A tryptophan near the target's C-terminus marked one end of the site, a largely helical surface of aromatic and aliphatic side chains bordered by charged ones. The target was an Arm DNA-binding domain-containing protein from Bacteroidales, possibly a single domain of it.

Target sequence: MARSTFKVLFYVNGSKEKNGIVPIMGRVTINGTVAQFSCKQNIPKALWDVKGNRAKGKSQGARDINLALDNIKAQIIKHYQKLSDREAFVTAEMVRNAYQGIGSEYETLIRAFDKDCANFLKRVGKDRTIGTYKVMMRARNYVAASAVRWDC

The starting design was a 92-residue minibinder that met the site with its first and third helices.

Starting sequence: STKDAIKQAIRSLERAIKLLKKLIEGNPDLTKLMKKDFKEIKENLKKYRKRLDNSDDEEEQYKISDEFADEFDGLLKKLMKHKEEHRKKKAS

All structures, and all verdicts on binding, came from computation rather than measurement. Each trial altered the incumbent, the best design up to that point. Substituted residues always belong to the binder, and the residues they contact to the target.

## Trial 1

Ser1Met, Arg15Glu and Phe72Met came first. Ser1 had made a backbone hydrogen bond to Arg123, Arg15 had grazed Leu109 and its neighbours, and Phe72 had rested on Ala139. The variant showed essentially unchanged predicted binding and was not kept. In a shifted pose, Met72 lay against Arg138 and Tyr142, Glu15 met Leu109, and Met1 lacked the hydrogen bond. Gains and losses may have cancelled.

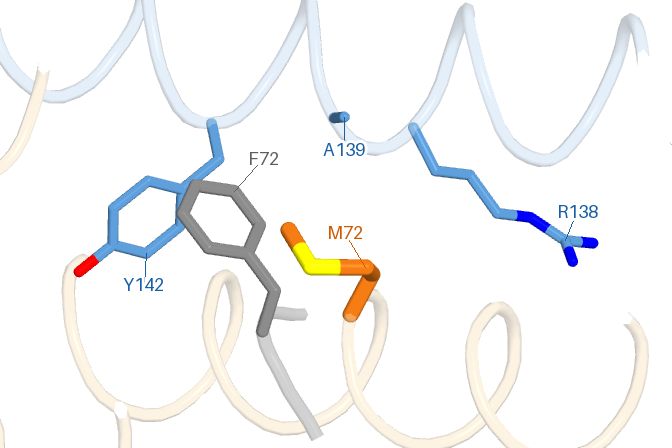
Phe72Met near target Arg138, Ala139 and Tyr142, with the old binder laid onto the new pose (old side chain gray, new orange, target residues blue). Dashes in these pictures mark polar contacts in a single prediction; the text counts only contacts that most of the models share.

## Trial 2

Glu59Leu, Leu76Ile and Leu79Glu all fell in helix 3. Glu59 had formed a salt bridge with Arg128, Leu76 had leaned on Arg138 and Tyr142, and Leu79 had brushed Tyr142. Introducing them gave looser predicted binding, with no reliable pose. The lost charge pair, a β-branched residue in the helix or a carboxylate beside the aromatic ring could each have contributed.

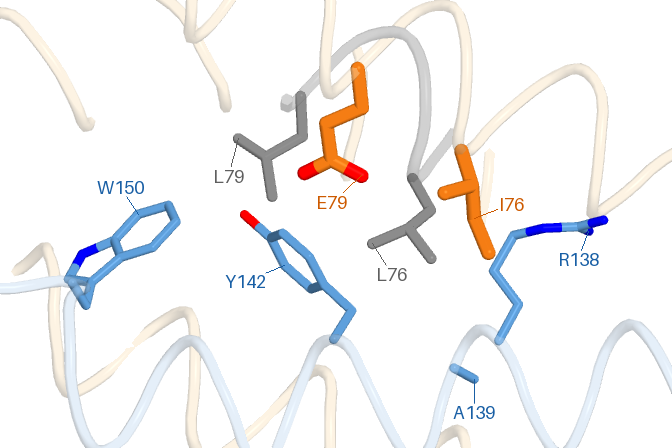
Leu76Ile and Leu79Glu overlaid on the earlier pose, near target Arg138 and Tyr142.

## Trial 3

Lys83Glu reversed the charge of a helix 3 residue that had lain against Trp150. All told, the variant was predicted to bind much more strongly, and it became the incumbent. Glu83 formed a salt bridge with Arg149 and hydrogen bonds with Tyr142 and Trp150. A carboxylate probably suited this cluster of donors far better than an amine, even though the binder's Asp66 lost its hydrogen bonds to target Thr132.

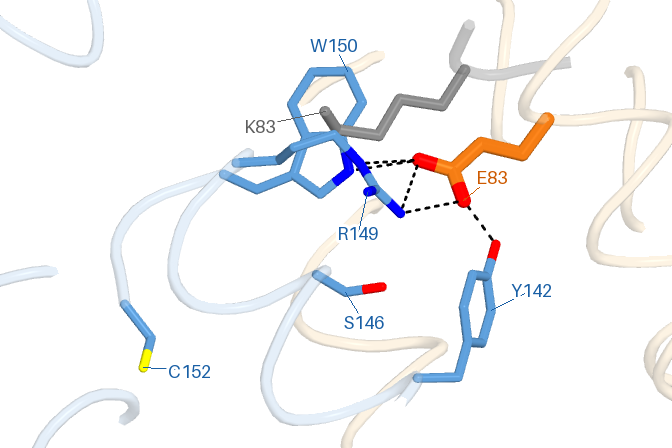
Lys83Glu with target Tyr142, Arg149 and Trp150.

## Trial 4

Leu13Glu, Lys77Glu and Leu79Ile were combined. Leu13 had nestled against Phe113, Val135 and Met136, Lys77 had sat near the like-charged Arg138, and Leu79 had contacted Tyr142. The substitutions made predicted binding far weaker, and the pose became uncertain. Burying a charge among the hydrophobic partners of position 13 was the likeliest cause, though it was not tested alone.

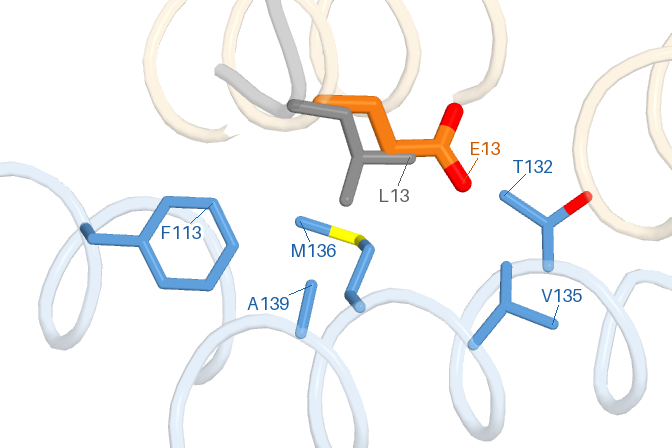
Leu13Glu overlaid on the earlier pose, near target Phe113, Val135 and Met136.

## Trial 5

Asn27Arg altered a loop residue that had skimmed Trp150. With it came Asp73Gln, at the salt-bridge partner of Arg138, and Met80Trp, at a residue lying on Arg138 and Tyr142. This variant was predicted to bind much less tightly than the incumbent and could not be placed with confidence. Glutamine could not keep the charge pair, and tryptophan may have been too bulky.

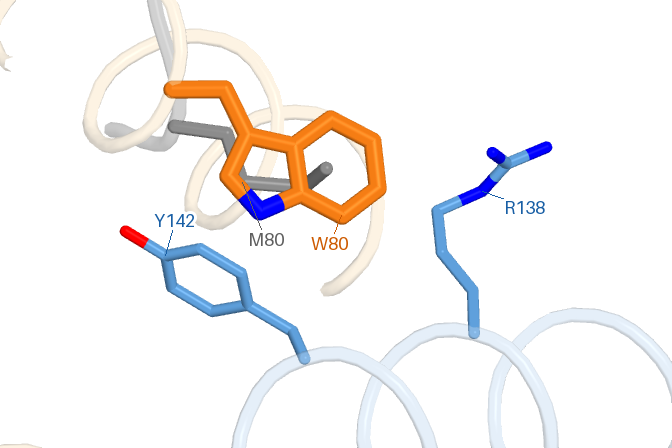
Met80Trp overlaid on the earlier pose, near target Arg138 and Tyr142.

## Trial 6

Thr2Val and Leu19Phe in helix 1 accompanied Lys77Met. Thr2 had grazed Arg123 and Asp127, Leu19 had contacted Ile102, Glu105, Tyr106 and Leu109, and Lys77 still lay beside Arg138. Predicted binding strength seemed higher than the incumbent's, and all three were carried forward. Phe19 kept the leucine's partners and also reached Val143, while Val2 only brushed Val124 and Met77 made no consistent contact. Fuller hydrophobic packing and relief of charge repulsion were both plausible reasons.

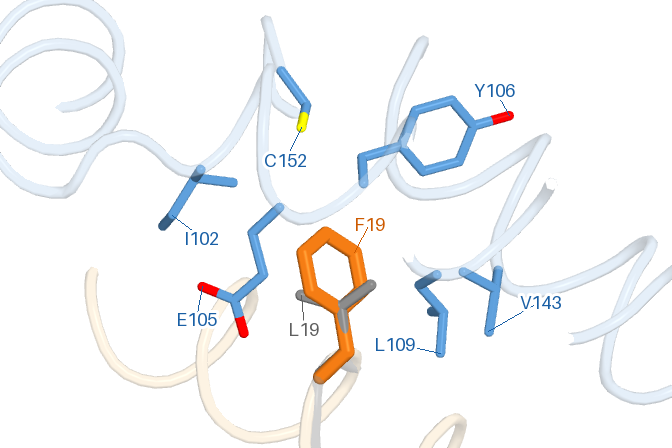
Leu19Phe among target Ile102, Tyr106, Leu109 and Val143, with the old binder laid onto the new pose.

## Trial 7

Thr31Ser, Glu59Gln and Tyr62Phe were tried together. Thr31, in helix 2, had just reached Gln36, Glu59 had paired with Arg128, and Tyr62 had rested on Arg128 and Thr129. The variant showed about the same predicted binding, so the incumbent stayed. Phe62 kept both partners, Gln59 only grazed Arg128, and Ser31 had no stable contact. Neither that salt bridge nor the tyrosine hydroxyl appeared essential here.

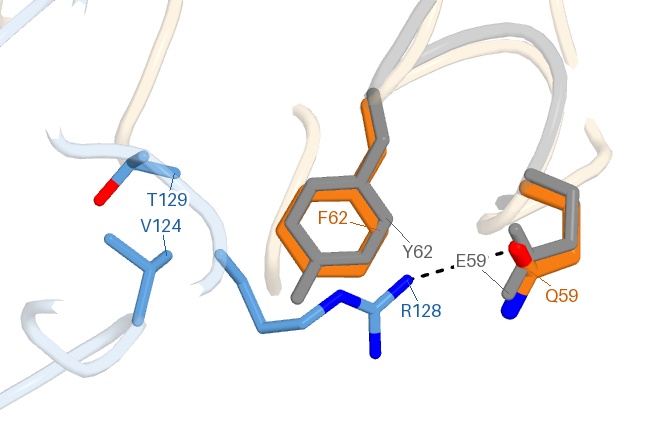
Tyr62Phe and Glu59Gln near target Arg128 and Thr129.

## Trial 8

Leu20His, Leu23His and Phe72Trp changed three hydrophobic residues. Leu20 had contacted Tyr142, and Phe72 had met Val135. Leu23 had lain on Ser146 and Trp150, with a backbone hydrogen bond to Arg96. Introducing the set gave far looser predicted binding and no dependable pose. Polar imidazoles probably replaced the leucines poorly, and the larger ring at 72 may have added crowding.

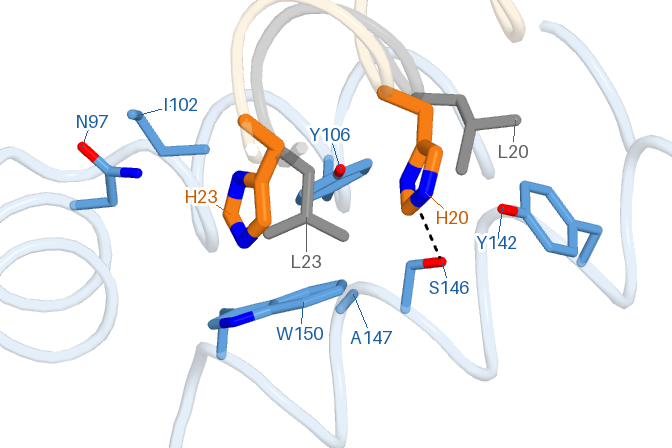
Leu23His and Leu20His near target Tyr142, Ser146 and Trp150.

## Trial 9

Ser1Arg, Phe19Tyr and Phe68Met came next. Ser1 had brushed Arg123, Phe19 had filled the patch around Tyr106 and Val143, and Phe68 had skimmed Thr132 and Val135. All told, the variant was predicted to bind much more weakly, and its placement was unresolved. A hydroxyl in that mostly nonpolar patch may have been costly, but the other substitutions could also have been responsible.

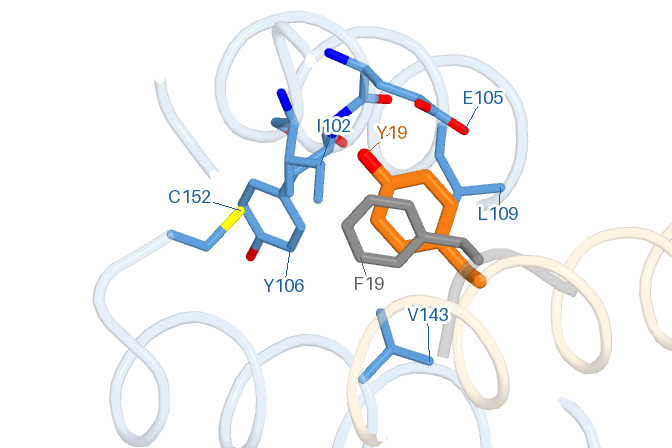
Phe19Tyr overlaid on the earlier pose, near target Ile102, Tyr106, Leu109 and Val143.

## Trial 10

Leu23Gln was joined by Tyr62Trp and Arg87Lys. Leu23 had engaged Arg96, Ser146 and Trp150, Tyr62 had met Arg128 and Thr129, and Arg87 had lain against the like-charged Arg149. The substitutions made predicted binding far weaker. Gln23 only grazed Trp150 and Asp151, Trp62 moved onto Val124 and Arg128, and Lys87 hardly reached Arg149. Together with the histidine variant, this suggested that position 23 needed a nonpolar side chain, though neither trial isolated it.

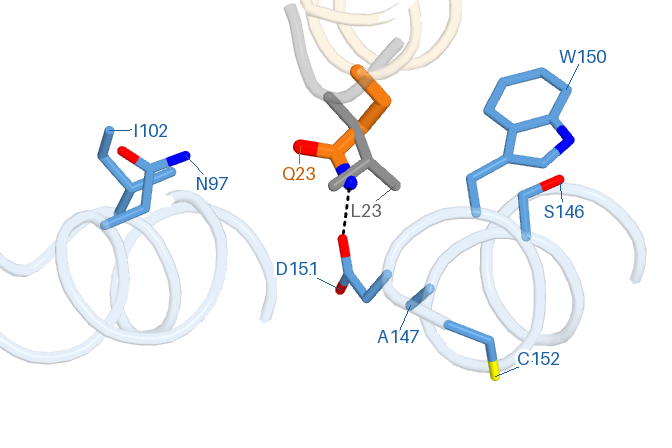
Leu23Gln near target Ser146, Trp150 and Asp151.

## Trial 11

Glu83Arg was made alone, at the residue bonded to Tyr142, Arg149 and Trp150. The variant was predicted to bind much less tightly than the incumbent, without a trustworthy pose. Arginine presumably gave up those bonds and repelled Arg149, consistent with the weaker prediction for the original lysine.

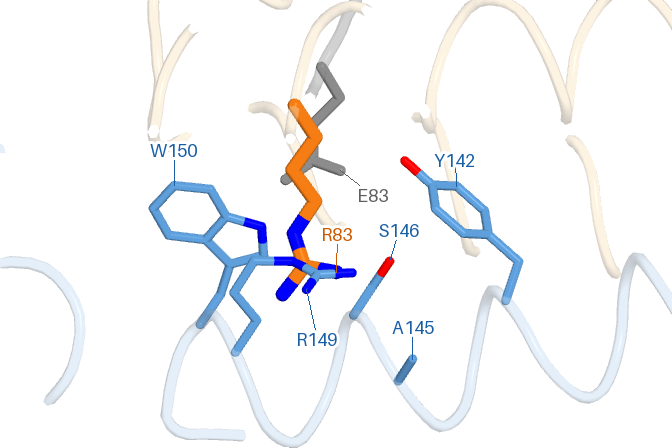
Glu83Arg overlaid on the earlier pose, near target Tyr142, Arg149 and Trp150.

## Trial 12

Arg15Lys changed a helix 1 residue in slight contact with Leu109 and Asp116. Predicted binding strength seemed level with that of the incumbent, which was retained. Lys15 still brushed Leu109. Glutamate had also been tolerated here in the first trial, so the position was probably peripheral.

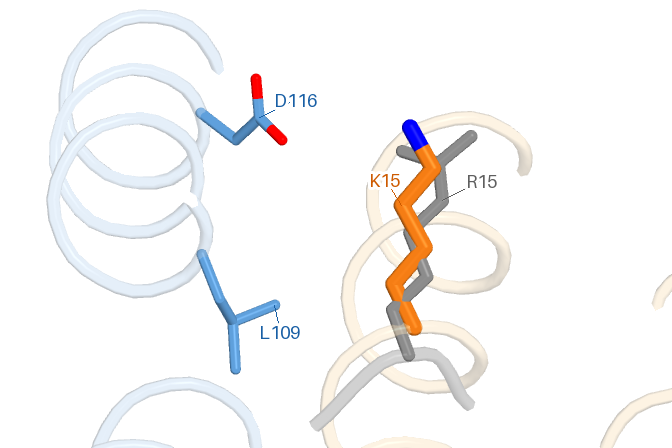
Arg15Lys near target Leu109 and Asp116.

## Trial 13

Ala9Leu, Glu25Gln and Phe68Tyr were combined. Ala9 had sat against Phe120 and Met136, Glu25 had made a backbone hydrogen bond to Gln36, and Phe68 had lightly touched Thr132 and Val135. The variant showed greatly reduced predicted binding, and no pose was convincing. Leucine may not have fitted where alanine already touched the target, although the hydroxyl at 68 was another candidate.

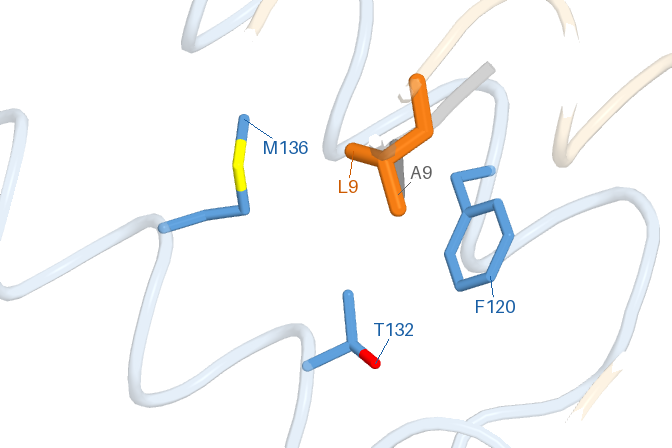
Ala9Leu near target Phe120, Thr132 and Met136.

## Trial 14

Ser12Lys, Ala16Leu and Thr31Ala followed. Ser12 had contacted Phe113 and hydrogen-bonded to Asp116, Ala16 had reached only Phe113, and Thr31 had grazed Gln36. Introducing them gave tighter predicted binding, and the variant became the incumbent. Lys12 formed a salt bridge with Asp116, Leu16 spread across Leu109, Phe113, Ala139, Arg140 and Val143, and Ala31 had no lasting contact. Filling a hydrophobic hollow and adding a charge pair could both have helped.

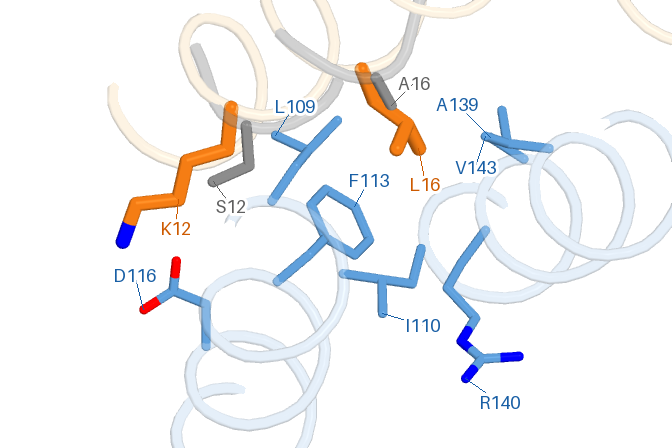
Ala16Leu and Ser12Lys with target Leu109, Phe113, Asp116, Ala139 and Val143.

## Trial 15

Leu13Ile, Met34Ala and Phe72Tyr touched all three helices. Leu13 had lain on Phe113 and Met136, Met34 had brushed Tyr142, and Phe72 had rested on Val135 and Ala139. All told, the variant was predicted to bind more weakly. Ile13 traded Phe113 for Val135, Tyr72 kept its partners, and Ala34 had no stable contact. The binder's Ile6 and Ala9 also lost target Phe120, suggesting that helix 1 seated less well.

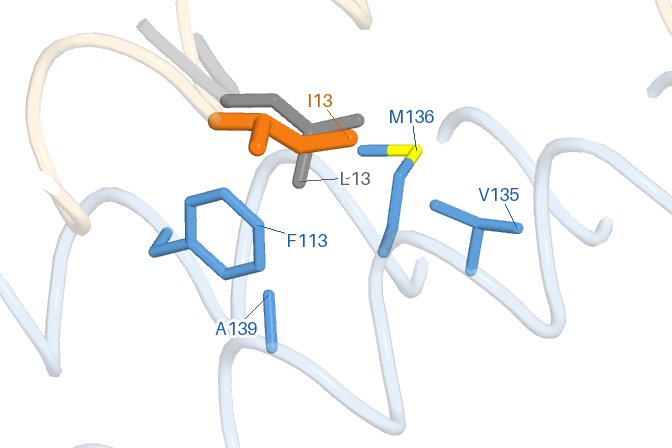
Leu13Ile near target Phe113, Val135 and Met136.

## Trial 16

Leu20Ile, Lys22Ala and Glu83Asp were tried together. Leu20 had contacted Tyr142 and Val143, Lys22 had touched Ile102 and paired with Glu105, and Glu83 had bonded to Tyr142 and Arg149. The substitutions made predicted binding far weaker, and the pose shifted. Asp83 kept both bonds and Ile20 added Ala139, but Ala22 lost its partners. The missing salt bridge may have mattered, or the shorter acid may have pulled the binder out of position.

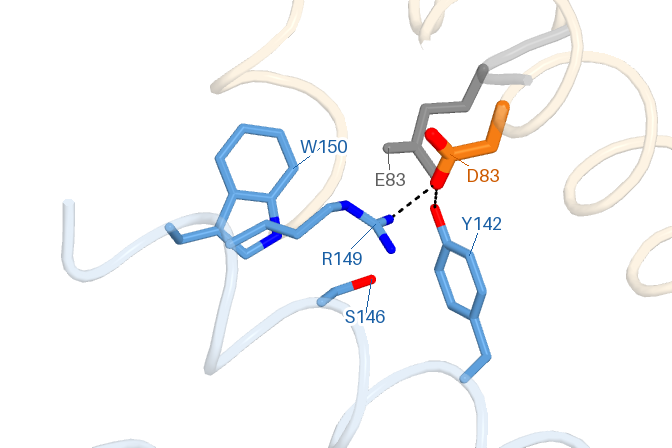
Glu83Asp with target Tyr142, Arg149 and Trp150.

## Trial 17

Phe68Glu replaced a helix 3 residue that had only skimmed Thr132 and Val135. The variant was predicted to bind much less tightly than the incumbent and had no reliable pose. Such slight contacts did not explain the drop. The phenylalanine may have supported the binder's own core, which would also fit the poor results for variants carrying methionine or tyrosine there.

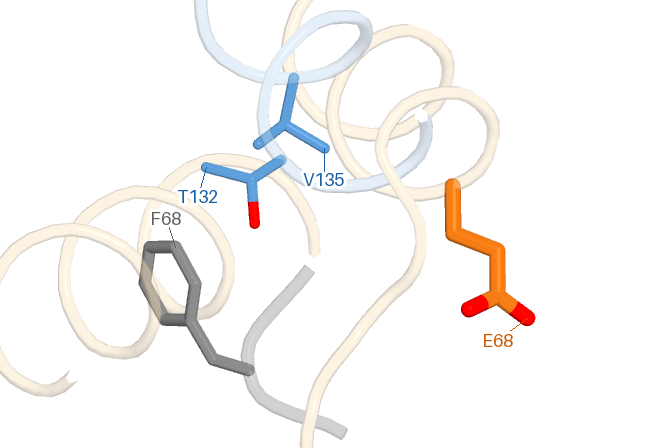
Phe68Glu overlaid on the earlier pose, near target Thr132 and Val135.

## The resulting design

The best design came from trial 14 and carried Thr2Val, Ser12Lys, Ala16Leu, Leu19Phe, Thr31Ala, Lys77Met and Lys83Glu. It was predicted to bind far better than the starting design, with a confidently modelled interface.

Final sequence: SVKDAIKQAIRKLERLIKFLKKLIEGNPDLAKLMKKDFKEIKENLKKYRKRLDNSDDEEEQYKISDEFADEFDGLLMKLMKHEEEHRKKKAS

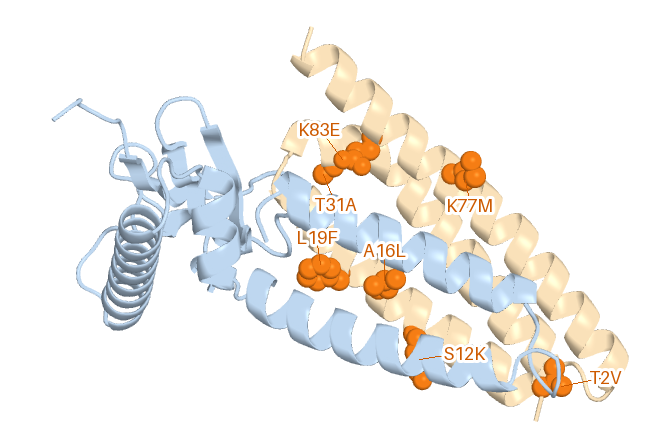
The final complex, with the target pale blue, the binder pale orange and side chains that differ from the start as orange spheres.

## What the predictions favored

The clearest preference was for glutamate at binder position 83, facing target Tyr142 and Arg149. Lysine and arginine both fared much worse there.

The remaining preferences came mostly from combined substitutions and were less certain. The predictions favored a nonpolar face on binder helix 1, with a small residue at 9, leucines at 13, 16, 20 and 23, and phenylalanine at 19. This face covered the target from Phe120 and Met136, through Phe113 and Val143, to Trp150. On helix 3, binder Phe72, Leu76, Leu79 and Met80 covered the target's stretch from Val135 to Tyr142. Around these, binder Lys12, Lys22 and Asp73 complemented target Asp116, Glu105 and Arg138.

The predictions argued against polar or charged groups on the nonpolar face, added bulk at binder positions 9, 72 and 80, and isoleucine in place of the interface leucines. They also favored keeping the binder's Phe68, despite how little of the target it touched.